Student: How does a binder grip a patch where greasy side chains lie among charged and polar ones?

Tutor: It has to cover the nonpolar surface without stranding polar groups away from water or a partner. That is the problem for this nanobody, whose target is an aminoglycoside phosphotransferase from Agarivorans. Every structure and outcome here is computed, with nothing measured in a lab.

Student: The target sequence is: MLTLKRLKKIASGNTAEVFALSNKQVLKLYFDGYPPDEAENEFNKAKFAYLLGIPTPKPIDLLGLGTRQGLVFERCEGPSLAAYLQQHPKEAPHLACEFASLHATIHQYDASPLPLSQQRLSDKINRANVDHGLRQQALVKLETYPQENMLCHGDLHPANVILSDQGLMVIDWVDATQGPALADVARTELLIATSLITADSFEQQAYVELKQQFVAAYKRHYFQLSKRDELQLALWLPLVAIGRLSEKLAGSSFEQTLAIAQQGLI

The starting nanobody, numbered sequentially rather than by an antibody scheme, is: QLQLVESGGGLVQAGGSLRLSCTASGSTKAMGWFRQGPGKEREFVAYIILKENPTYYADSVKGRFTISRDNAKNTLYLQMNSLKSEDTAVYYCAALTYPSPSSYVWGKGTRVTVSS

The predicted pose of the binder on its target:
Amino acid sequence: MLTLKRLKKIASGNTAEVFALSNKQVLKLYFDGYPPDEAENEFNKAKFAYLLGIPTPKPIDLLGLGTRQGLVFERCEGPSLAAYLQQHPKEAPHLACEFASLHATIHQYDASPLPLSQQRLSDKINRANVDHGLRQQALVKLETYPQENMLCHGDLHPANVILSDQGLMVIDWVDATQGPALADVARTELLIATSLITADSFEQQAYVELKQQFVAAYKRHYFQLSKRDELQLALWLPLVAIGRLSEKLAGSSFEQTLAIAQQGLI
Amino acid sequence: QLQLVESGGGLVQAGGSLRLSCTASGSTKAMGWFRQGPGKEREFVAYIILKENPTYYADSVKGRFTISRDNAKNTLYLQMNSLKSEDTAVYYCAALTYPSPSSYVWGKGTRVTVSS
């Protein structure tokens, strides 16, 4: 009989815990309080990406435990890219190139079976803890922006990438959508640029420089590979920033994200 | 060089059934059905990925439409049951080929008209 007492926890986040089921499989087990189809939603999106050939751990099955929903993946060995970069900051330029190549490749796939990213963004803007005028400006602008059907990860950042012996592997597809590729790039830029650090001021400065180096190299290589218009990214940034303010952000991350939103909307 | 040939469209009364077929001239990675109603943009209907045959449906057709594939004939099917006037459209077969990335290859479409 499978019980939590007999499983080794190997990771924990805000939404779920990850347990080793064996040397070949892991269980991602959601905390209580999520919609009853959340694990199934992630499973279906991860399977979509996997079967199209995107480098991601194979989703194997849905597996609940008690009242908690969960899903089983093939185990992918290796650190997160985020953890690796903190220990090996000099590799940031080259790993940013690989990360950019991965993201540009994802954006080449049609994802018409997935939910619309602009609907998801509209919903987030409506829930954002911002001034009513700013919210309304964002909603009006969003309606004028073009539709696309590209596969958007929705939460791609170095902590959602595993550096394996087979290369970079993407995880955490639960937010995946069809939509404009550059909205997804804007999301990634914001996540990296506004991530919180808890180190002392010396380590804070090194981490800020690492993030700045990584983002700059990521954007340079992404636009070189994708042939997309980098000027269009600036149009998406304030809208995506407002959408992110619907999330629980720590103080400095909230302030940085709000500043980006206000600056872009005037 | 991949070609897609749809057939099976026609006039049917509301509540009726129709089966669309799409024959592909070569290998595909995934196939699907899209439709374009009068004055509307083309919209997703159903999709199948050939690896393991997972299927996906638009919410408006779930439970009424069934996508399937006959690998021996290289043919995609769409079984449409409980048809509504809102299902009136030109239905397009679409395919993703190797290698990535994916521009869809499109068929010429087959018209479905649902009368009340």

Each trial mutates the best design so far, the parent. What does S100→L in the binder's CDR3 loop do?

Tutor: It is predicted to boost binding and is carried forward. Serine has no stable contact, whereas leucine rests against target Y109, probably burying some nonpolar surface.

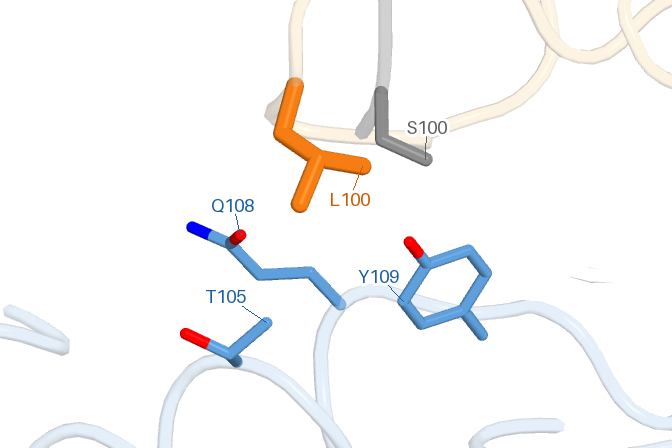
S100→L, with the old side chain gray, the new one orange, and target T105, Q108 and Y109 blue. Here and below, any dashes link polar atoms that lie close in one sampled model; some don't hold up in repeat predictions, and the text doesn't count them.

Student: And Y98→G, in the same loop?

Tutor: That design is predicted to bind worse, so Y98 stays. Neither residue holds a steady contact with the target, which leaves the loss unexplained.

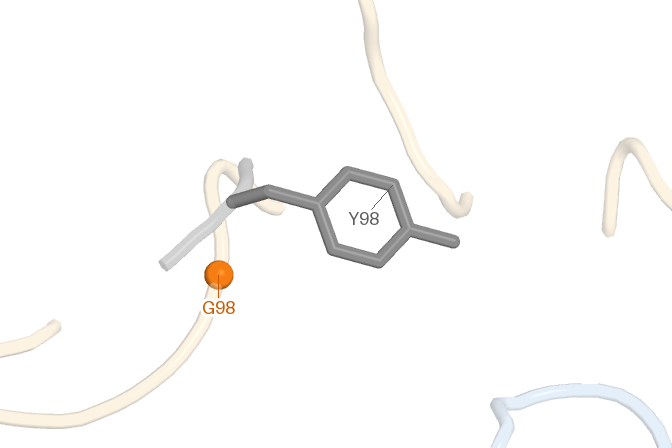
Y98→G, with the old binder laid onto the new pose and no target residue close enough to draw.

Student: What about Y56→F, just past CDR2?

Tutor: It is predicted to diminish binding sharply and is dropped. The tyrosine lies against target F48 and P113, while the mutant cannot be placed reliably. Only a hydroxyl is removed, and those contacts don't show why it matters.

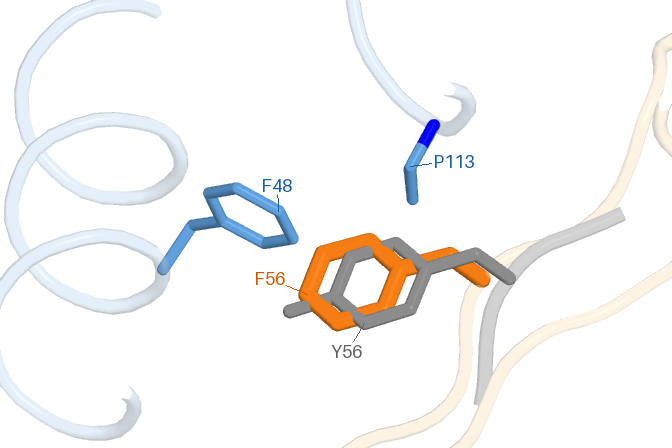
Y56→F beside target F48 and P113.

Student: How does P54→D in CDR2 fare?

Tutor: The mutant is predicted to bind far worse, so the parent stands. Proline touches target L51, and with aspartate no dependable pose emerges. A charge may be poorly tolerated against that leucine.

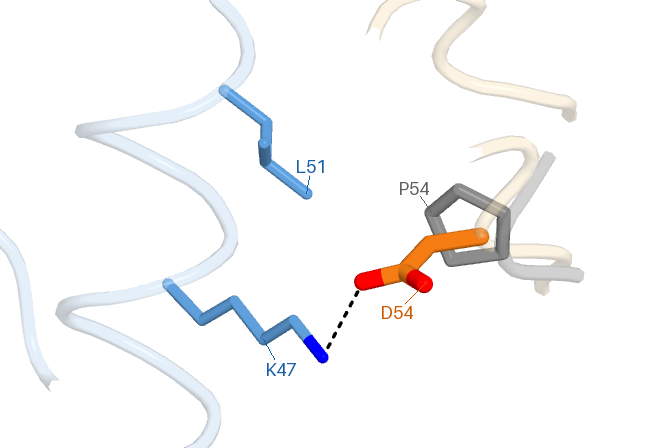
P54→D beside target K47 and L51.

Student: And I49→L, at the start of CDR2?

Tutor: Binding is predicted to diminish greatly, and isoleucine stays. It nestles among target F48, L51 and L52, whereas the leucine version finds no convincing placement. The two are isomers, so shape probably matters here beyond greasiness.

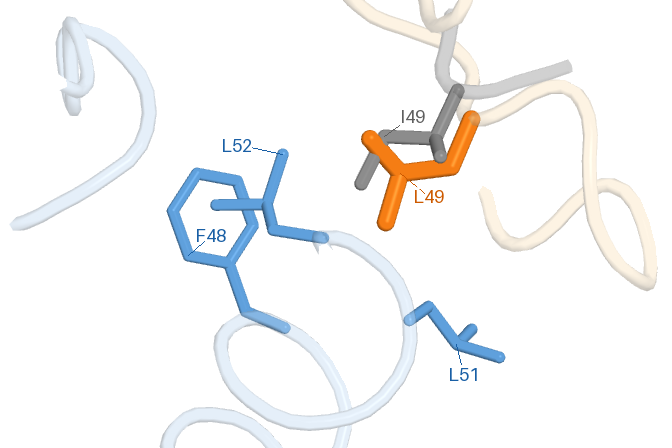
I49→L beside target F48, L51 and L52.

Student: What if K51→P and P54→F in CDR2 come with L96→H and L100→S in CDR3?

Tutor: The combination is predicted to bind worse and is discarded. In the parent, binder K51 and P54 meet target L51, L96 grazes target L52 and D110, and L100 meets target Y109. The mutant's pose is uncertain, and this trial cannot single out one culprit.

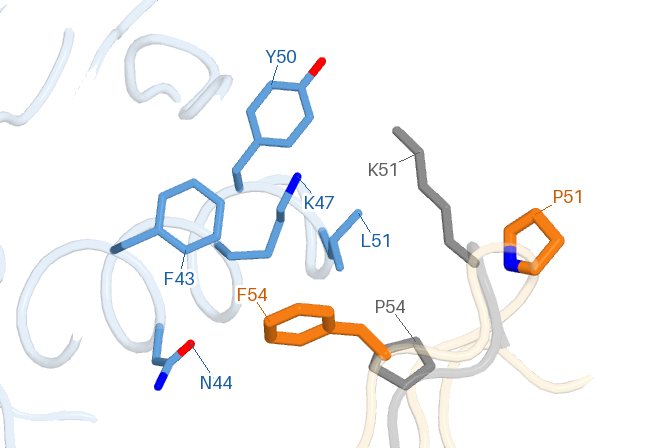
P54→F and K51→P near target N44, K47 and L51.

Student: What happens with E52→G in CDR2?

Tutor: It is predicted to bind much worse, so E52 remains. Glutamate leans on target L51, and the glycine mutant has no trustworthy pose. Lost packing or a looser loop could be responsible.

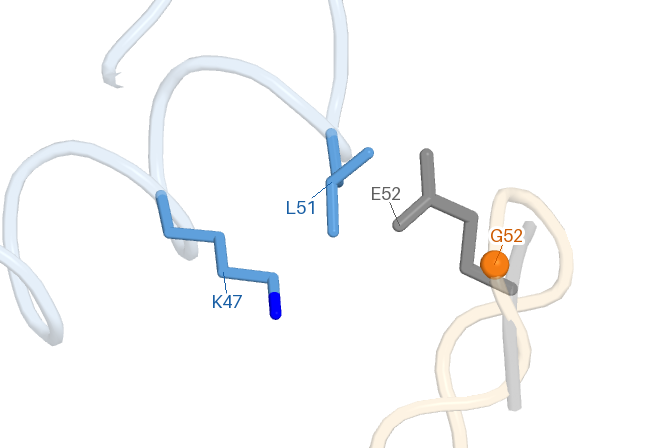
E52→G beside target K47 and L51.

Student: And L100→M?

Tutor: Methionine is predicted to diminish binding, so leucine is kept. Leucine's contact with target Y109 gives way to an unreliable pose. Perhaps a branched side chain fits better than a flexible, linear one.

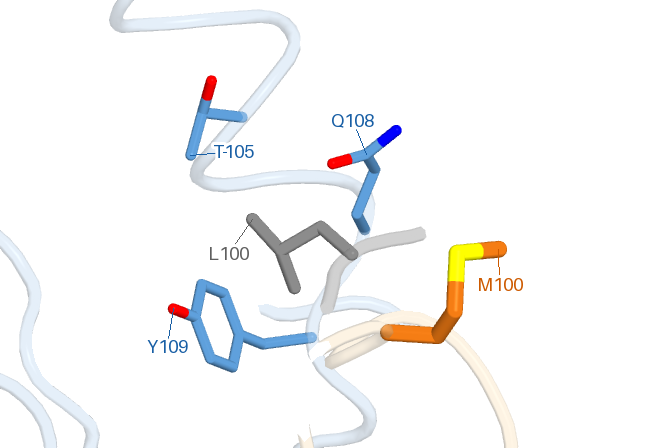
L100→M near target T105, Q108 and Y109.

Student: What does Y104→S do, late in CDR3?

Tutor: It is predicted to bind better and becomes the parent. Tyrosine packs against and hydrogen-bonds to target D110, while serine makes no lasting contact. Elsewhere, binder Y47 gains a hydrogen bond to the D110 backbone and Y98 reaches target Y109, though binder K29 loses packing with target L52 and a bond to Y109. Removing the ring may let the binder settle differently.

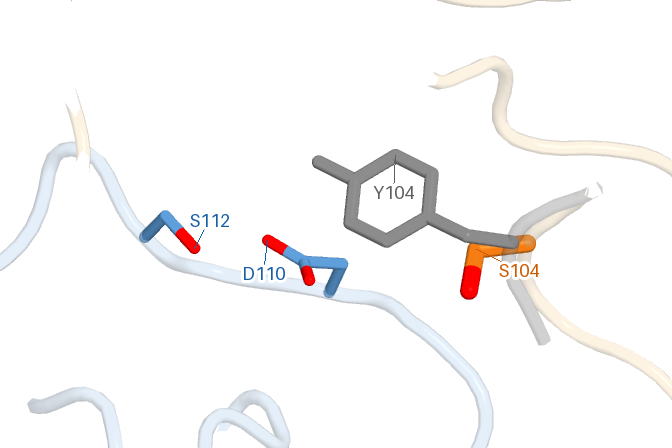
Y104→S beside target D110 and S112.

Student: How about P99→G in CDR3?

Tutor: Predicted binding is essentially unchanged, so proline stays. Neither residue steadily engages the target. Binder K29 and P101 gain contacts with target Y109 and Q108 respectively, while Y98 and L100 lose theirs to the same pair, possibly an even trade.

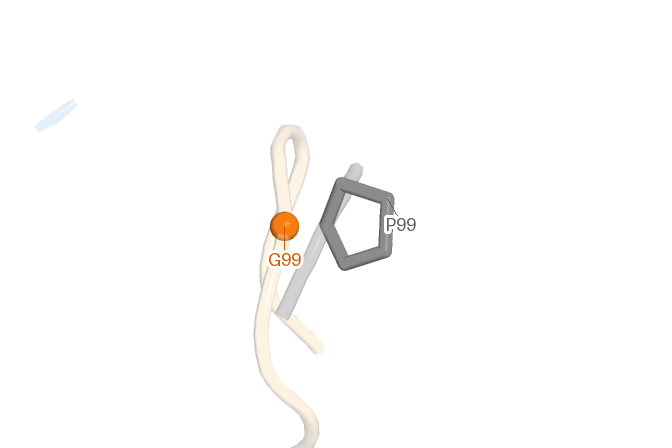
P99→G, with no target residue close enough to draw.

Student: What does Y56→F do in this parent?

Tutor: It is predicted to bind worse, and tyrosine is retained. Both rings cover target F48 and P113, but binder Y47 loses its bond to the target backbone, and Y98 and L100 lose packing, despite gains at K29 and P101. The hydroxyl may influence how the whole binder sits.

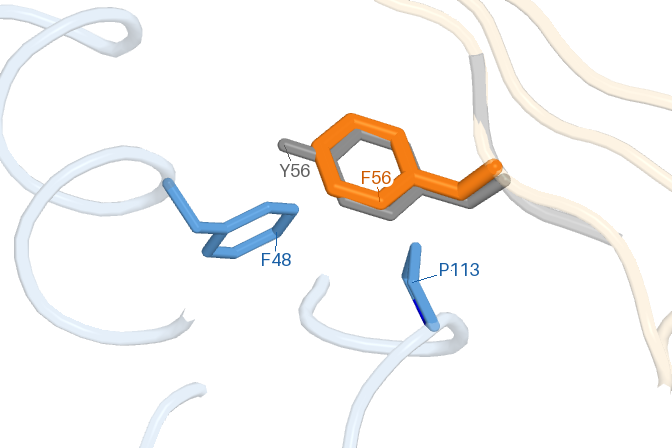
Y56→F with target F48 and P113.

Student: And K51→A, P54→Y, L96→N and Y98→G together?

Tutor: This set is predicted to boost binding, and all four pass into the parent. Binder Y54 keeps proline's contact with target L51, adds packing against K47 and hydrogen-bonds to N44. Binder Y56 gains bonds to the target backbone at N44 and F48, while Y47 loses its bond to D110.

The other three give up packing: A51 only brushes target L51, and N96 and G98 trade firm contact with target Y109 for glancing ones in that area. The new tyrosine is a plausible contributor, but its effect isn't isolated.

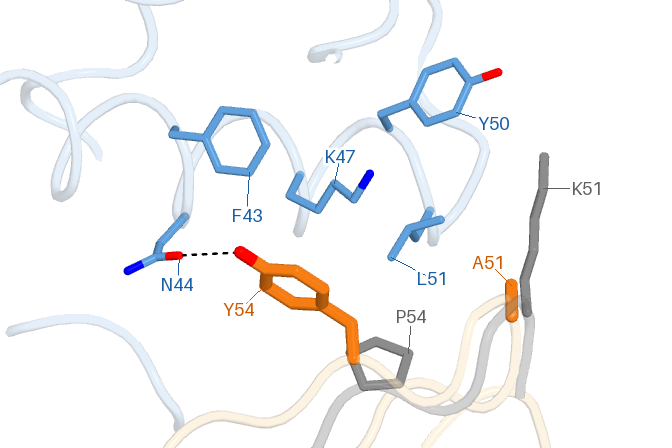
P54→Y and K51→A near target N44, K47 and L51.

Student: What about P99→G on this background?

Tutor: Here it is predicted to bind better and is kept. Proline rests on target Y109, whereas glycine just skims Q108. Binder K29 and N96 now pack against Y109, and Y47 regains its bond to target D110, although the bonds from binder K29 to target L52 and Y54 to target N44 go, as does E52's salt bridge with target K47. With glycine now next door, the loop may be able to take a different shape.

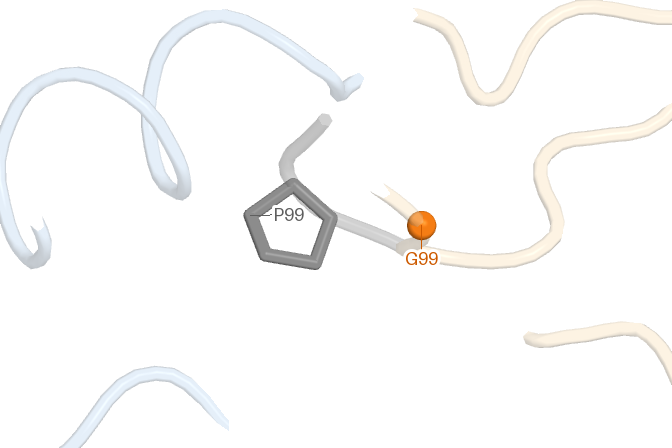
P99→G, with the old binder laid onto the new pose and no target residue within drawing range.

Student: And T28→A, in CDR1?

Tutor: Alanine is predicted to boost binding and joins the parent. Neither residue has a persistent target contact. Binder F34 shifts from target S112 to D110, but that hardly explains the gain.

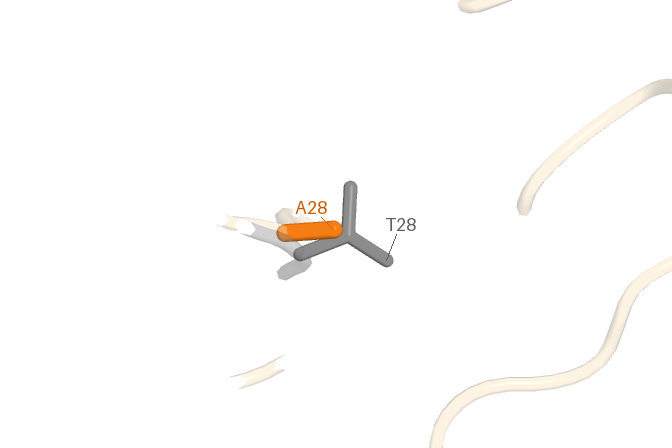
T28→A, with no target residue near enough to show.

Student: What comes of L100→S now?

Tutor: The design is predicted to bind far worse, so leucine stays. It now lies against target A104 and Q108, while serine scarcely reaches Q108. Binder F34, Y47 and N96 also lose packing around target Y109 and D110, though K29 gains hydrogen bonds. Leucine seems to anchor CDR3 against this helix.

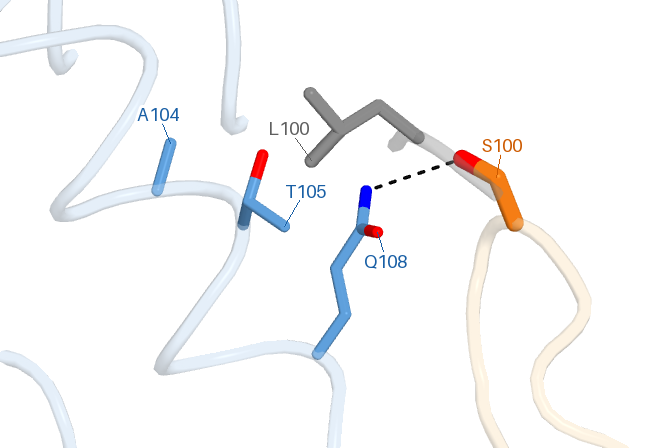
L100→S near target A104, T105 and Q108.

Student: How does A51→L in CDR2 compare?

Tutor: It is predicted to bind about equally well, and alanine remains. Either side chain touches the target's own L51, so the extra bulk apparently adds little.

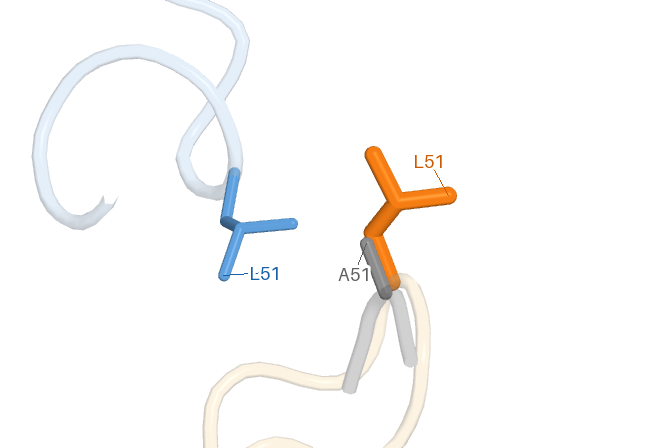
Binder A51→L beside target L51.

Student: And L100→W?

Tutor: Tryptophan is predicted to diminish binding severely and is not adopted. It keeps contact with target A104 but loses Q108. Binder F34 and Y47 lose packing with target D110, and P101 with target K227, despite new contacts that include E52's salt bridge. The ring is probably too bulky for the loop to sit as before.

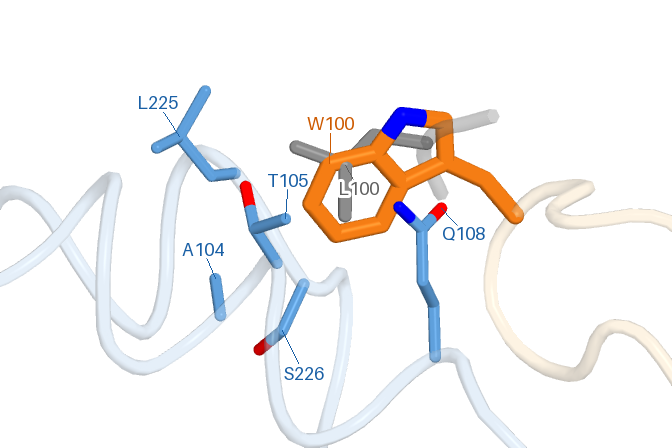
L100→W near target A104, Q108, L225 and S226.

Student: Which design comes out best overall?

Tutor: The one carrying T28→A, K51→A, P54→Y, L96→N, Y98→G, P99→G, S100→L and Y104→S. It is predicted to bind far better than the start, with a confidently modelled interface.

Its sequence is: QLQLVESGGGLVQAGGSLRLSCTASGSAKAMGWFRQGPGKEREFVAYIILAENYTYYADSVKGRFTISRDNAKNTLYLQMNSLKSEDTAVYYCAANTGGLPSSSVWGKGTRVTVSS

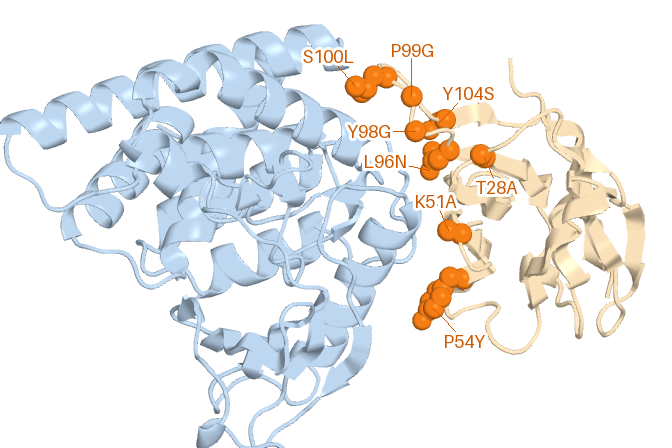
The final complex, with the target pale blue, the binder pale orange and side chains that differ from the start as orange spheres.

Student: So what does this target want from a binder?

Tutor: The predictions favor closely fitted cover for target F48, L51, L52 and P113, centred on isoleucine at binder position 49 and tyrosines at 47 and 56, with E52 and Y54 alongside. Binder position 51 accepts alanine or leucine.

In CDR3, they favor leucine at 100 against target A104 and Q108, serine over tyrosine at 104, and glycines at 98 and 99 only in the company of other mutations. Polar groups find partners too: binder Y47 and N96 hydrogen-bond to the backbone of target D110, and the binder backbone from 101 to 103 bonds to target Q108.

They argue against leucine at binder 49, glycine at 52, aspartate at 54, phenylalanine at 56, and serine, methionine or tryptophan at 100.